# Tuning a helical minibinder against a Persephonella beta-lactamase

The target is a beta-lactamase from Persephonella sp., possibly just one domain of it: MLKKFLLVSLLINFSVFAYSGDYKSYLENRCINNNEGWACNTLGWIYLYDYPRDVQKALQFFKNGCDLNFSYACGGLGYIYKYEFKDREKALKFLKKACSLGDKWAESS

The starting binder has 64 residues: SKLTDQELARYQKDIFILVNYLVEASKQDPSITVEDILEILKEVYKDSDQLFEVAKNHLEQIAN

The site is mostly helical and rich in aromatics, including the target's F14, W38, W45, Y49, Y72 and W105, with polar and charged residues such as T42, R30 and K82 among them. The binder lays its first helix along this surface, and its third helix reaches the target's F70 and Y72.

All the structures and binding verdicts here come from prediction, not experiment. Each round mutates the running best and is compared with it. Mutated positions always belong to the binder.

## Round 1: Q12F

Q12F outperforms the starting design in silico and becomes the running best. In helix 1, Q12 only grazes the target's W45, Y72 and D103, whereas F12 nestles against W45, Y72 and W105. A phenyl ring probably fills this aromatic patch better than a polar amide can. The gain comes even though the binder's E24 loses its salt bridge to the target's R30.

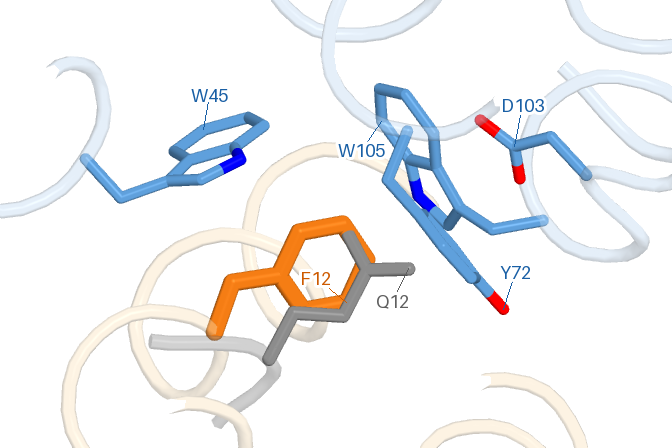
Q12F, with the old side chain in gray, the new one in orange and the target's W45, Y72, D103 and W105 in blue. The close-ups each come from a single predicted structure, whose polar contacts are dashed; the description keeps to bonds found in a majority of the models.

## Round 2: R10W

R10W is level with the running best by the score and is not kept. Arginine and tryptophan at this helix 1 position both lean on the target's Y49, and the big ring finds no additional partner.

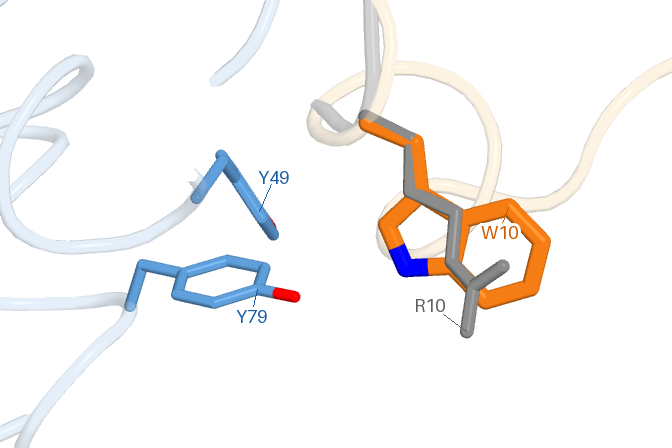
R10W beside the target's Y49 and Y79.

## Round 3: N20P and I40K

Together, N20P and I40K underperform badly in silico and are dropped. P20 still touches the target's W38 but lacks N20's hydrogen bond to T42. In helix 2, K40 meets the target's L11, where I40 met L7. Proline tends to disrupt a helix, and lysine brings charge to a greasy contact, so either could be responsible.

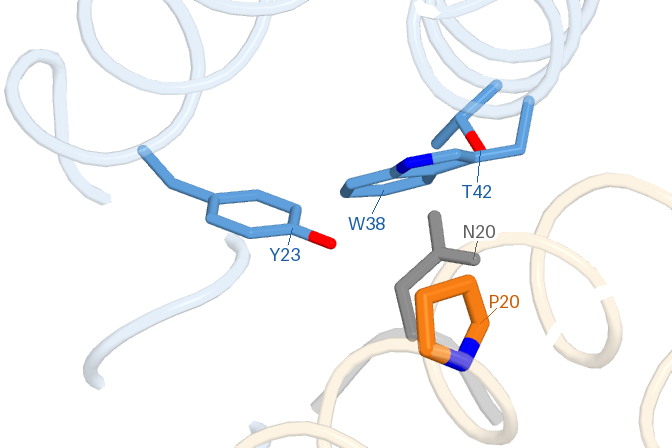
N20P with the target's Y23, W38 and T42.

## Round 4: F16W

By the score, F16W is inferior, so phenylalanine stays. F16 sits in helix 1 against the target's N41, W45 and Y72, while W16 gives up N41 and W45 and lies against F70 and Y72. The binder's F12 and V54 also lose touch with Y72. The indole seems too bulky for this spot, unsettling its neighbours.

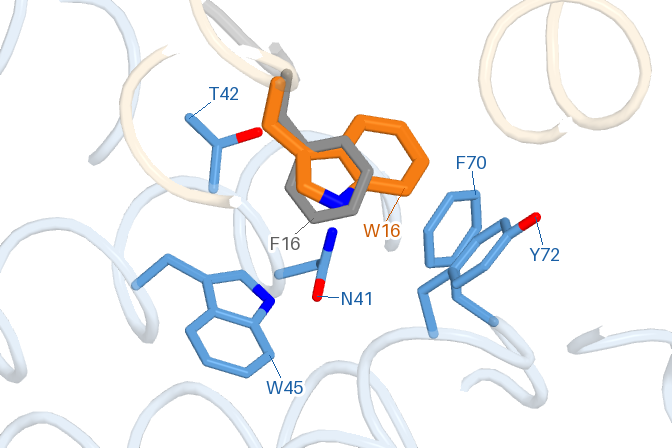
F16W among the target's N41, T42, W45, F70 and Y72.

## Round 5: D5N and I62T

The pair D5N and I62T underperforms in silico and is discarded. Near the start of helix 1, D5 forms a salt bridge with the target's K82 and a hydrogen bond with Y83. Neutral N5 loses both, hydrogen bonding to S109 and the S108 backbone instead. In helix 3, T62 retains isoleucine's contacts with the target's W38 and F70. The missing charge is a plausible cause, though the less hydrophobic threonine could contribute.

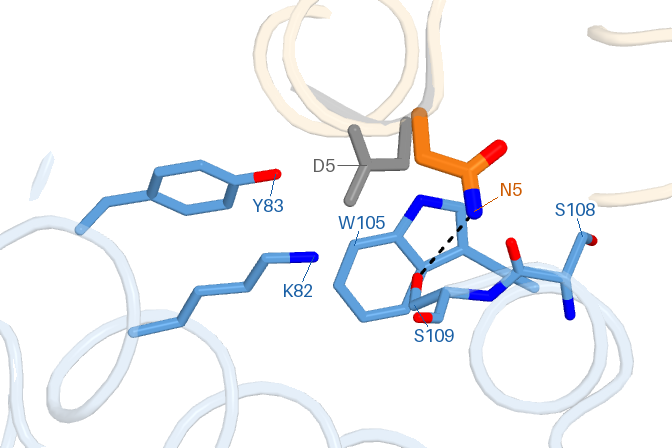
D5N with the target's K82, Y83, W105, S108 and S109.

## Round 6: K13R

K13R makes no real difference in silico, and lysine remains. Both side chains reach from helix 1 across the target's W45 and I46 to form a salt bridge with D50. Arginine also touches Y49, but a long side chain with a positive tip appears sufficient.

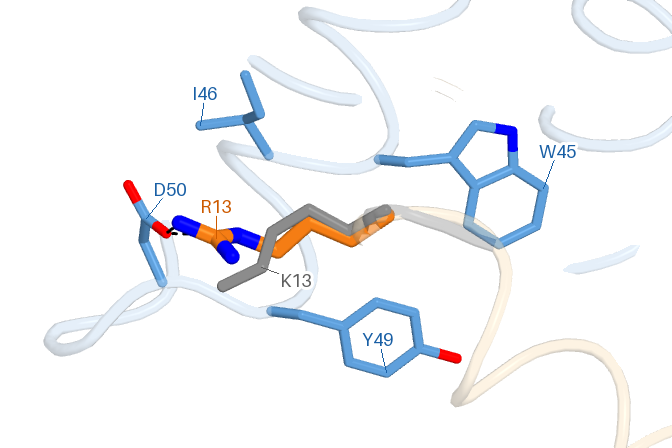
K13R near the target's W45, I46, Y49 and D50.

## Round 7: F12E and L18G

With F12E and L18G, the design is far inferior by the score and is set aside. The model cannot place this binder reliably, so there are no new contacts to read. The mutations remove the ring that lay against the target's W45, Y72 and W105, and the leucine that met its F14. A charge among aromatics and a flexible glycine within helix 1 are both likely liabilities.

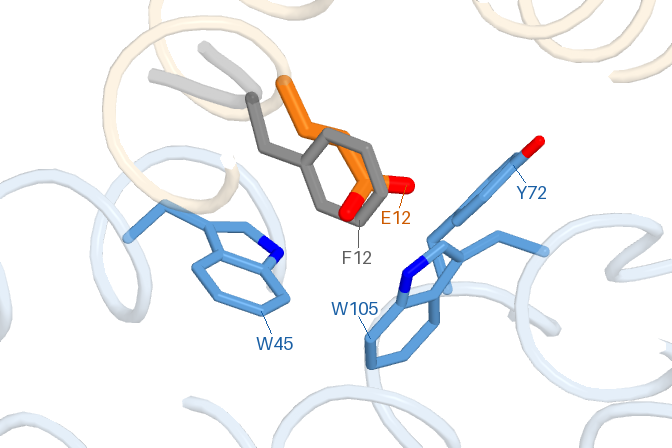
F12E laid onto the earlier design's pose, with the target's W45, Y72 and W105.

## Round 8: R10E

R10E ties with the running best by the score and is not adopted. Glutamate rests against the target's Y49 just as arginine does. Since reversing the charge changes so little, electrostatics probably matters little here.

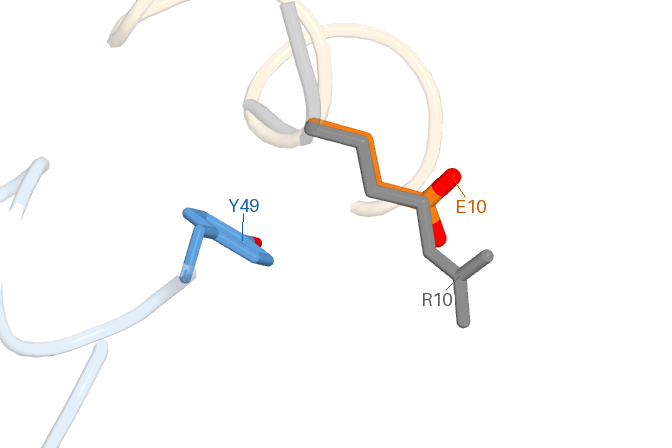
R10E next to the target's Y49.

## Round 9: F12H and N20F

Combining F12H with N20F gives a design that underperforms by a wide margin in silico and goes no further. The binder shifts on the target, and H12 has no lasting partner. F20 leaves the target's W38 and T42 for F17, Y23 and Y26, while the binder's D5 loses its links to K82 and Y83. A more polar ring at 12 may loosen the original pose, a bulky one at 20 may favor another, or both.

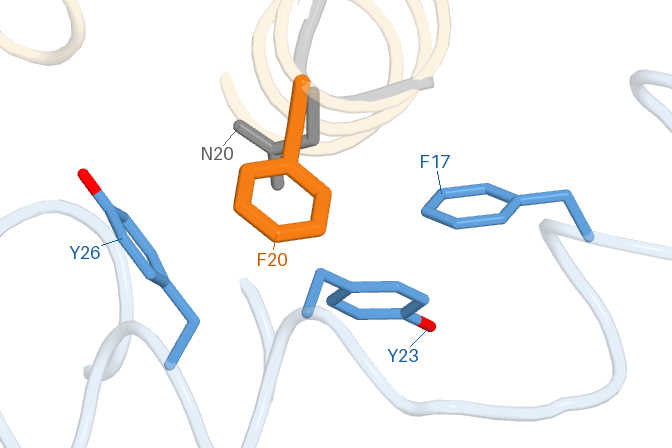
N20F, with the old binder laid onto the new pose, beside the target's F17, Y23 and Y26.

## Round 10: R10I

R10I leaves the score essentially unchanged, so arginine stays. Isoleucine also touches the target's Y49. Basic, acidic, aromatic and aliphatic residues have now fared alike here, suggesting an undemanding position at the edge of the interface.

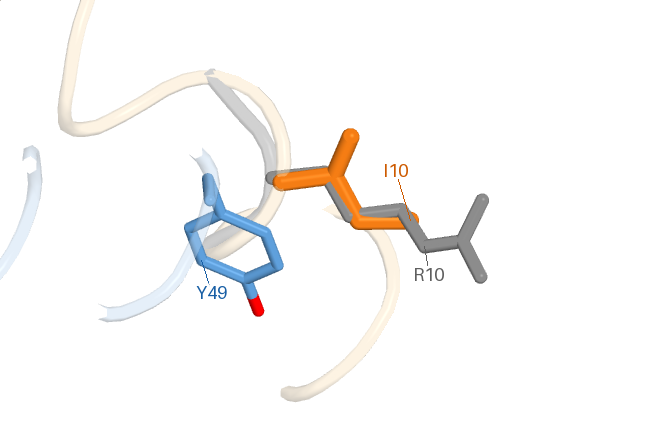
R10I against the target's Y49.

## Round 11: A9L

A9L is inferior by the score and is rejected. A9 tucks in from helix 1 against the target's W45, Y79 and W105. Leucine swaps W105 for Y83, and the binder's D5 loses its hydrogen bonds to Y83 and W105. The larger side chain likely props this end of the helix away from the surface.

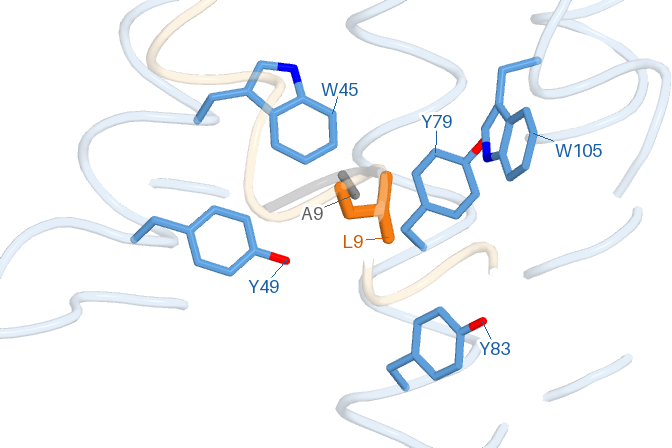
A9L among the target's W45, Y49, Y79, Y83 and W105.

## Round 12: E39S

In silico, E39S performs about as well as the running best, which stands. E39, in helix 2, only brushes the target's K3, and serine has no consistent partner. There seems to be little here to lose.

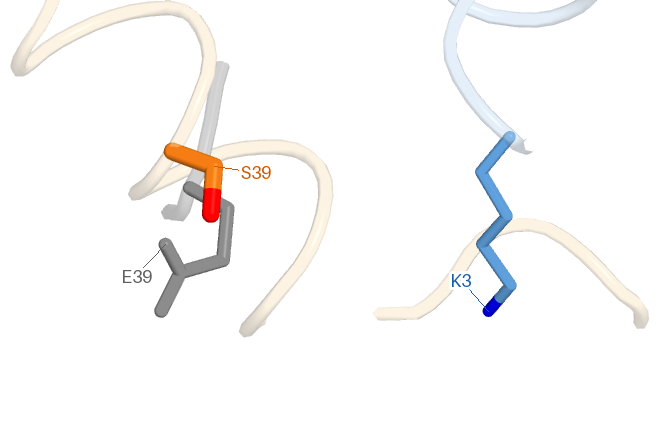
E39S near the target's K3.

## Round 13: I32M and E39R

I32M plus E39R is another draw by the score, and neither is retained. The loop residue I32 touches the target's L6, whereas M32 just skims L10. R39 trades a faint contact with the target's K3 for an equally faint one with M1. These contacts with the target's N-terminal end look peripheral.

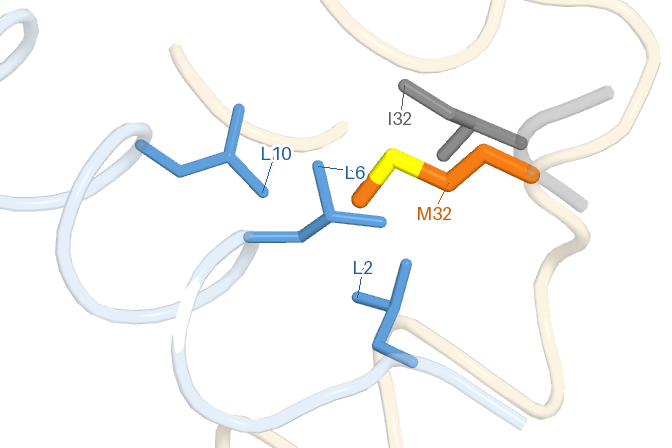
I32M with the target's L2, L6 and L10.

## Round 14: N20D and L22R

N20D with L22R is superior by the score, and both carry forward into the new running best. D20 preserves asparagine's contact with the target's W38 and its hydrogen bond to T42. Further along helix 1, R22 lies against the target's L11, where L22 met L10. The binder's E24 regains its salt bridge to R30 and touches W38, and its F16 picks up T42.

A carboxylate may accept the threonine's hydrogen bond more strongly, and arginine can make hydrophobic contact through its stem. Neither mutation is tested alone, so the credit belongs to the pair.

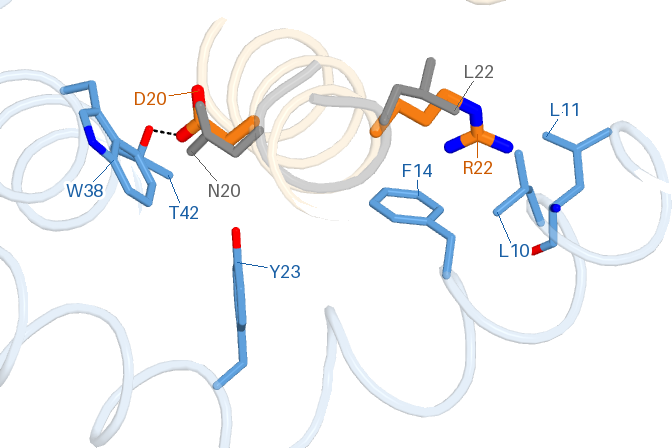
N20D and L22R with the target's L10, L11, F14, Y23, W38 and T42.

## Round 15: L18M

L18M comes out even in silico and is left behind. Leucine contacts the target's F14, while methionine meets L11 instead. Either hydrophobic side chain seems adequate for this leucine- and phenylalanine-rich stretch.

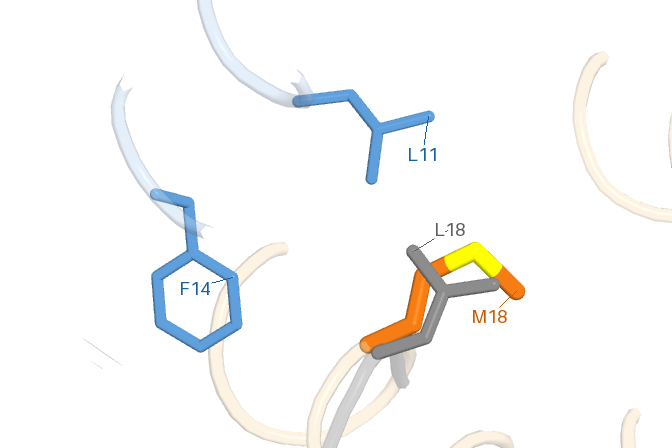
L18M beside the target's L11 and F14.

## Round 16: D20E

D20E underperforms in silico, so aspartate stays. Glutamate keeps the target's W38 and T42 and even adds a hydrogen bond to Y23. Elsewhere, though, the binder's F12 loses Y72, I17 loses Y19 and E24 loses W38, while its K27 comes close to the target's like-charged R30. With the charge unchanged, the extra length is the likely problem, perhaps nudging helix 1 out of place.

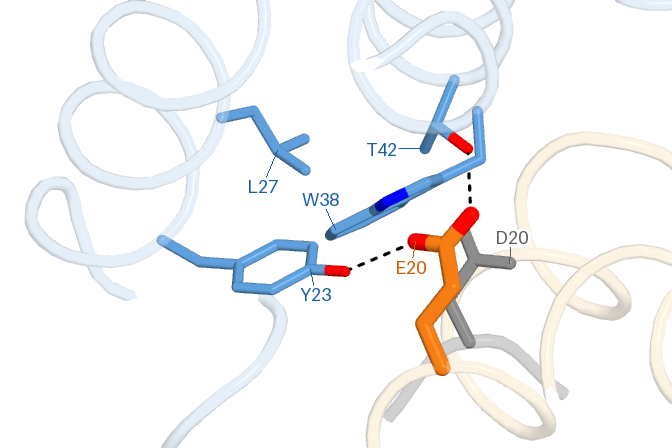
D20E with the target's Y23, L27, W38 and T42.

## Round 17: I17Y

The score rates I17Y inferior, and isoleucine is retained. I17, in the middle of helix 1, fits among the target's F14, A18, Y19, Y23 and I46. Tyrosine gains the target's F17 but loses Y19 and I46, and the binder's D5 loses its backbone hydrogen bond to W105. A compact, branched side chain apparently suits this hollow better than a long, flat ring.

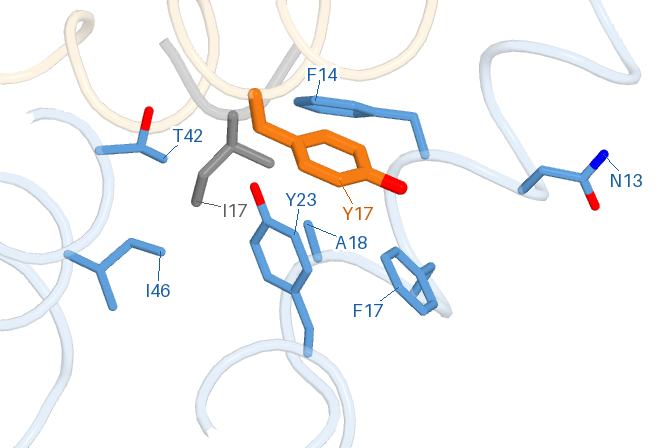
I17Y among the target's N13, F14, F17, A18, Y23, T42 and I46.

## Round 18: R22L and H58Y

R22L with H58Y matches the running best in silico without replacing it. L22 has no stable target contact, where R22 met L11. In helix 3, Y58 adds the target's Y72 to histidine's contact with F70, while the binder's F12 loses Y72. Arginine at 22 may be dispensable, or the tyrosine may be offsetting its loss.

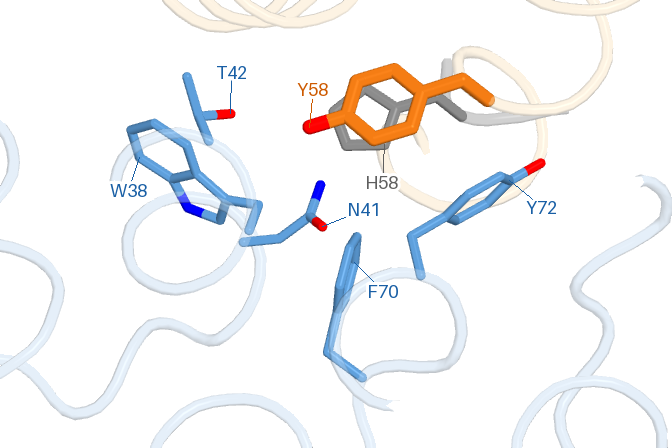
H58Y with the target's W38, N41, T42, F70 and Y72.

## The best design and what the target wants

The overall best comes from round 14 and carries Q12F, N20D and L22R. It is far superior to the start by the score, and its interface is predicted with confidence.

Its sequence is: SKLTDQELARYFKDIFILVDYRVEASKQDPSITVEDILEILKEVYKDSDQLFEVAKNHLEQIAN

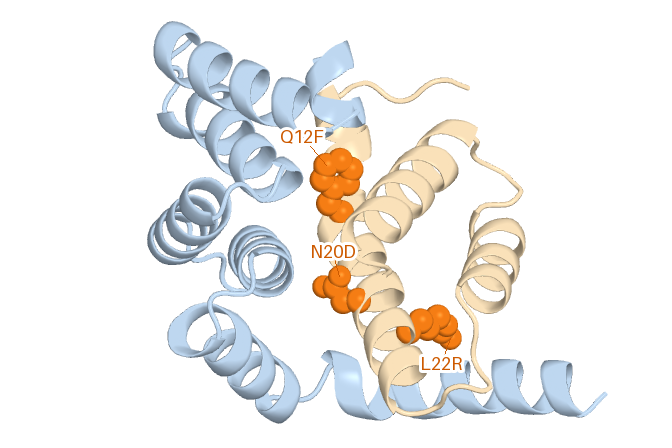
The final complex, with the target in pale blue, the binder in pale orange and the side chains that differ from the start as orange spheres.

The predictions favor an interface carried by a closely fitted helix 1. Put phenylalanine at binder position 12, against the target's W45, Y72 and W105, which is the only gain traced to a single mutation. Keep alanine at 9, phenylalanine at 16 and isoleucine at 17, since a larger residue underperforms at each.

Around that core, the favored polar residues are a short acid at 20 for the target's T42, lysine or arginine at 13 for its D50, and probably aspartate at 5 for its K82 and Y83. Position 18 accepts leucine or methionine. Positions 10 and 39 look permissive, as does 32 on thinner evidence, while the roles of 22, 40 and the helix 3 contacts remain unresolved.

Avoid extra bulk in the core and extra length at 20. The largest predicted losses involve polar residues at 12, proline or phenylalanine at 20, glycine at 18 and lysine at 40, though all come from double mutants, which leaves the individual blame uncertain.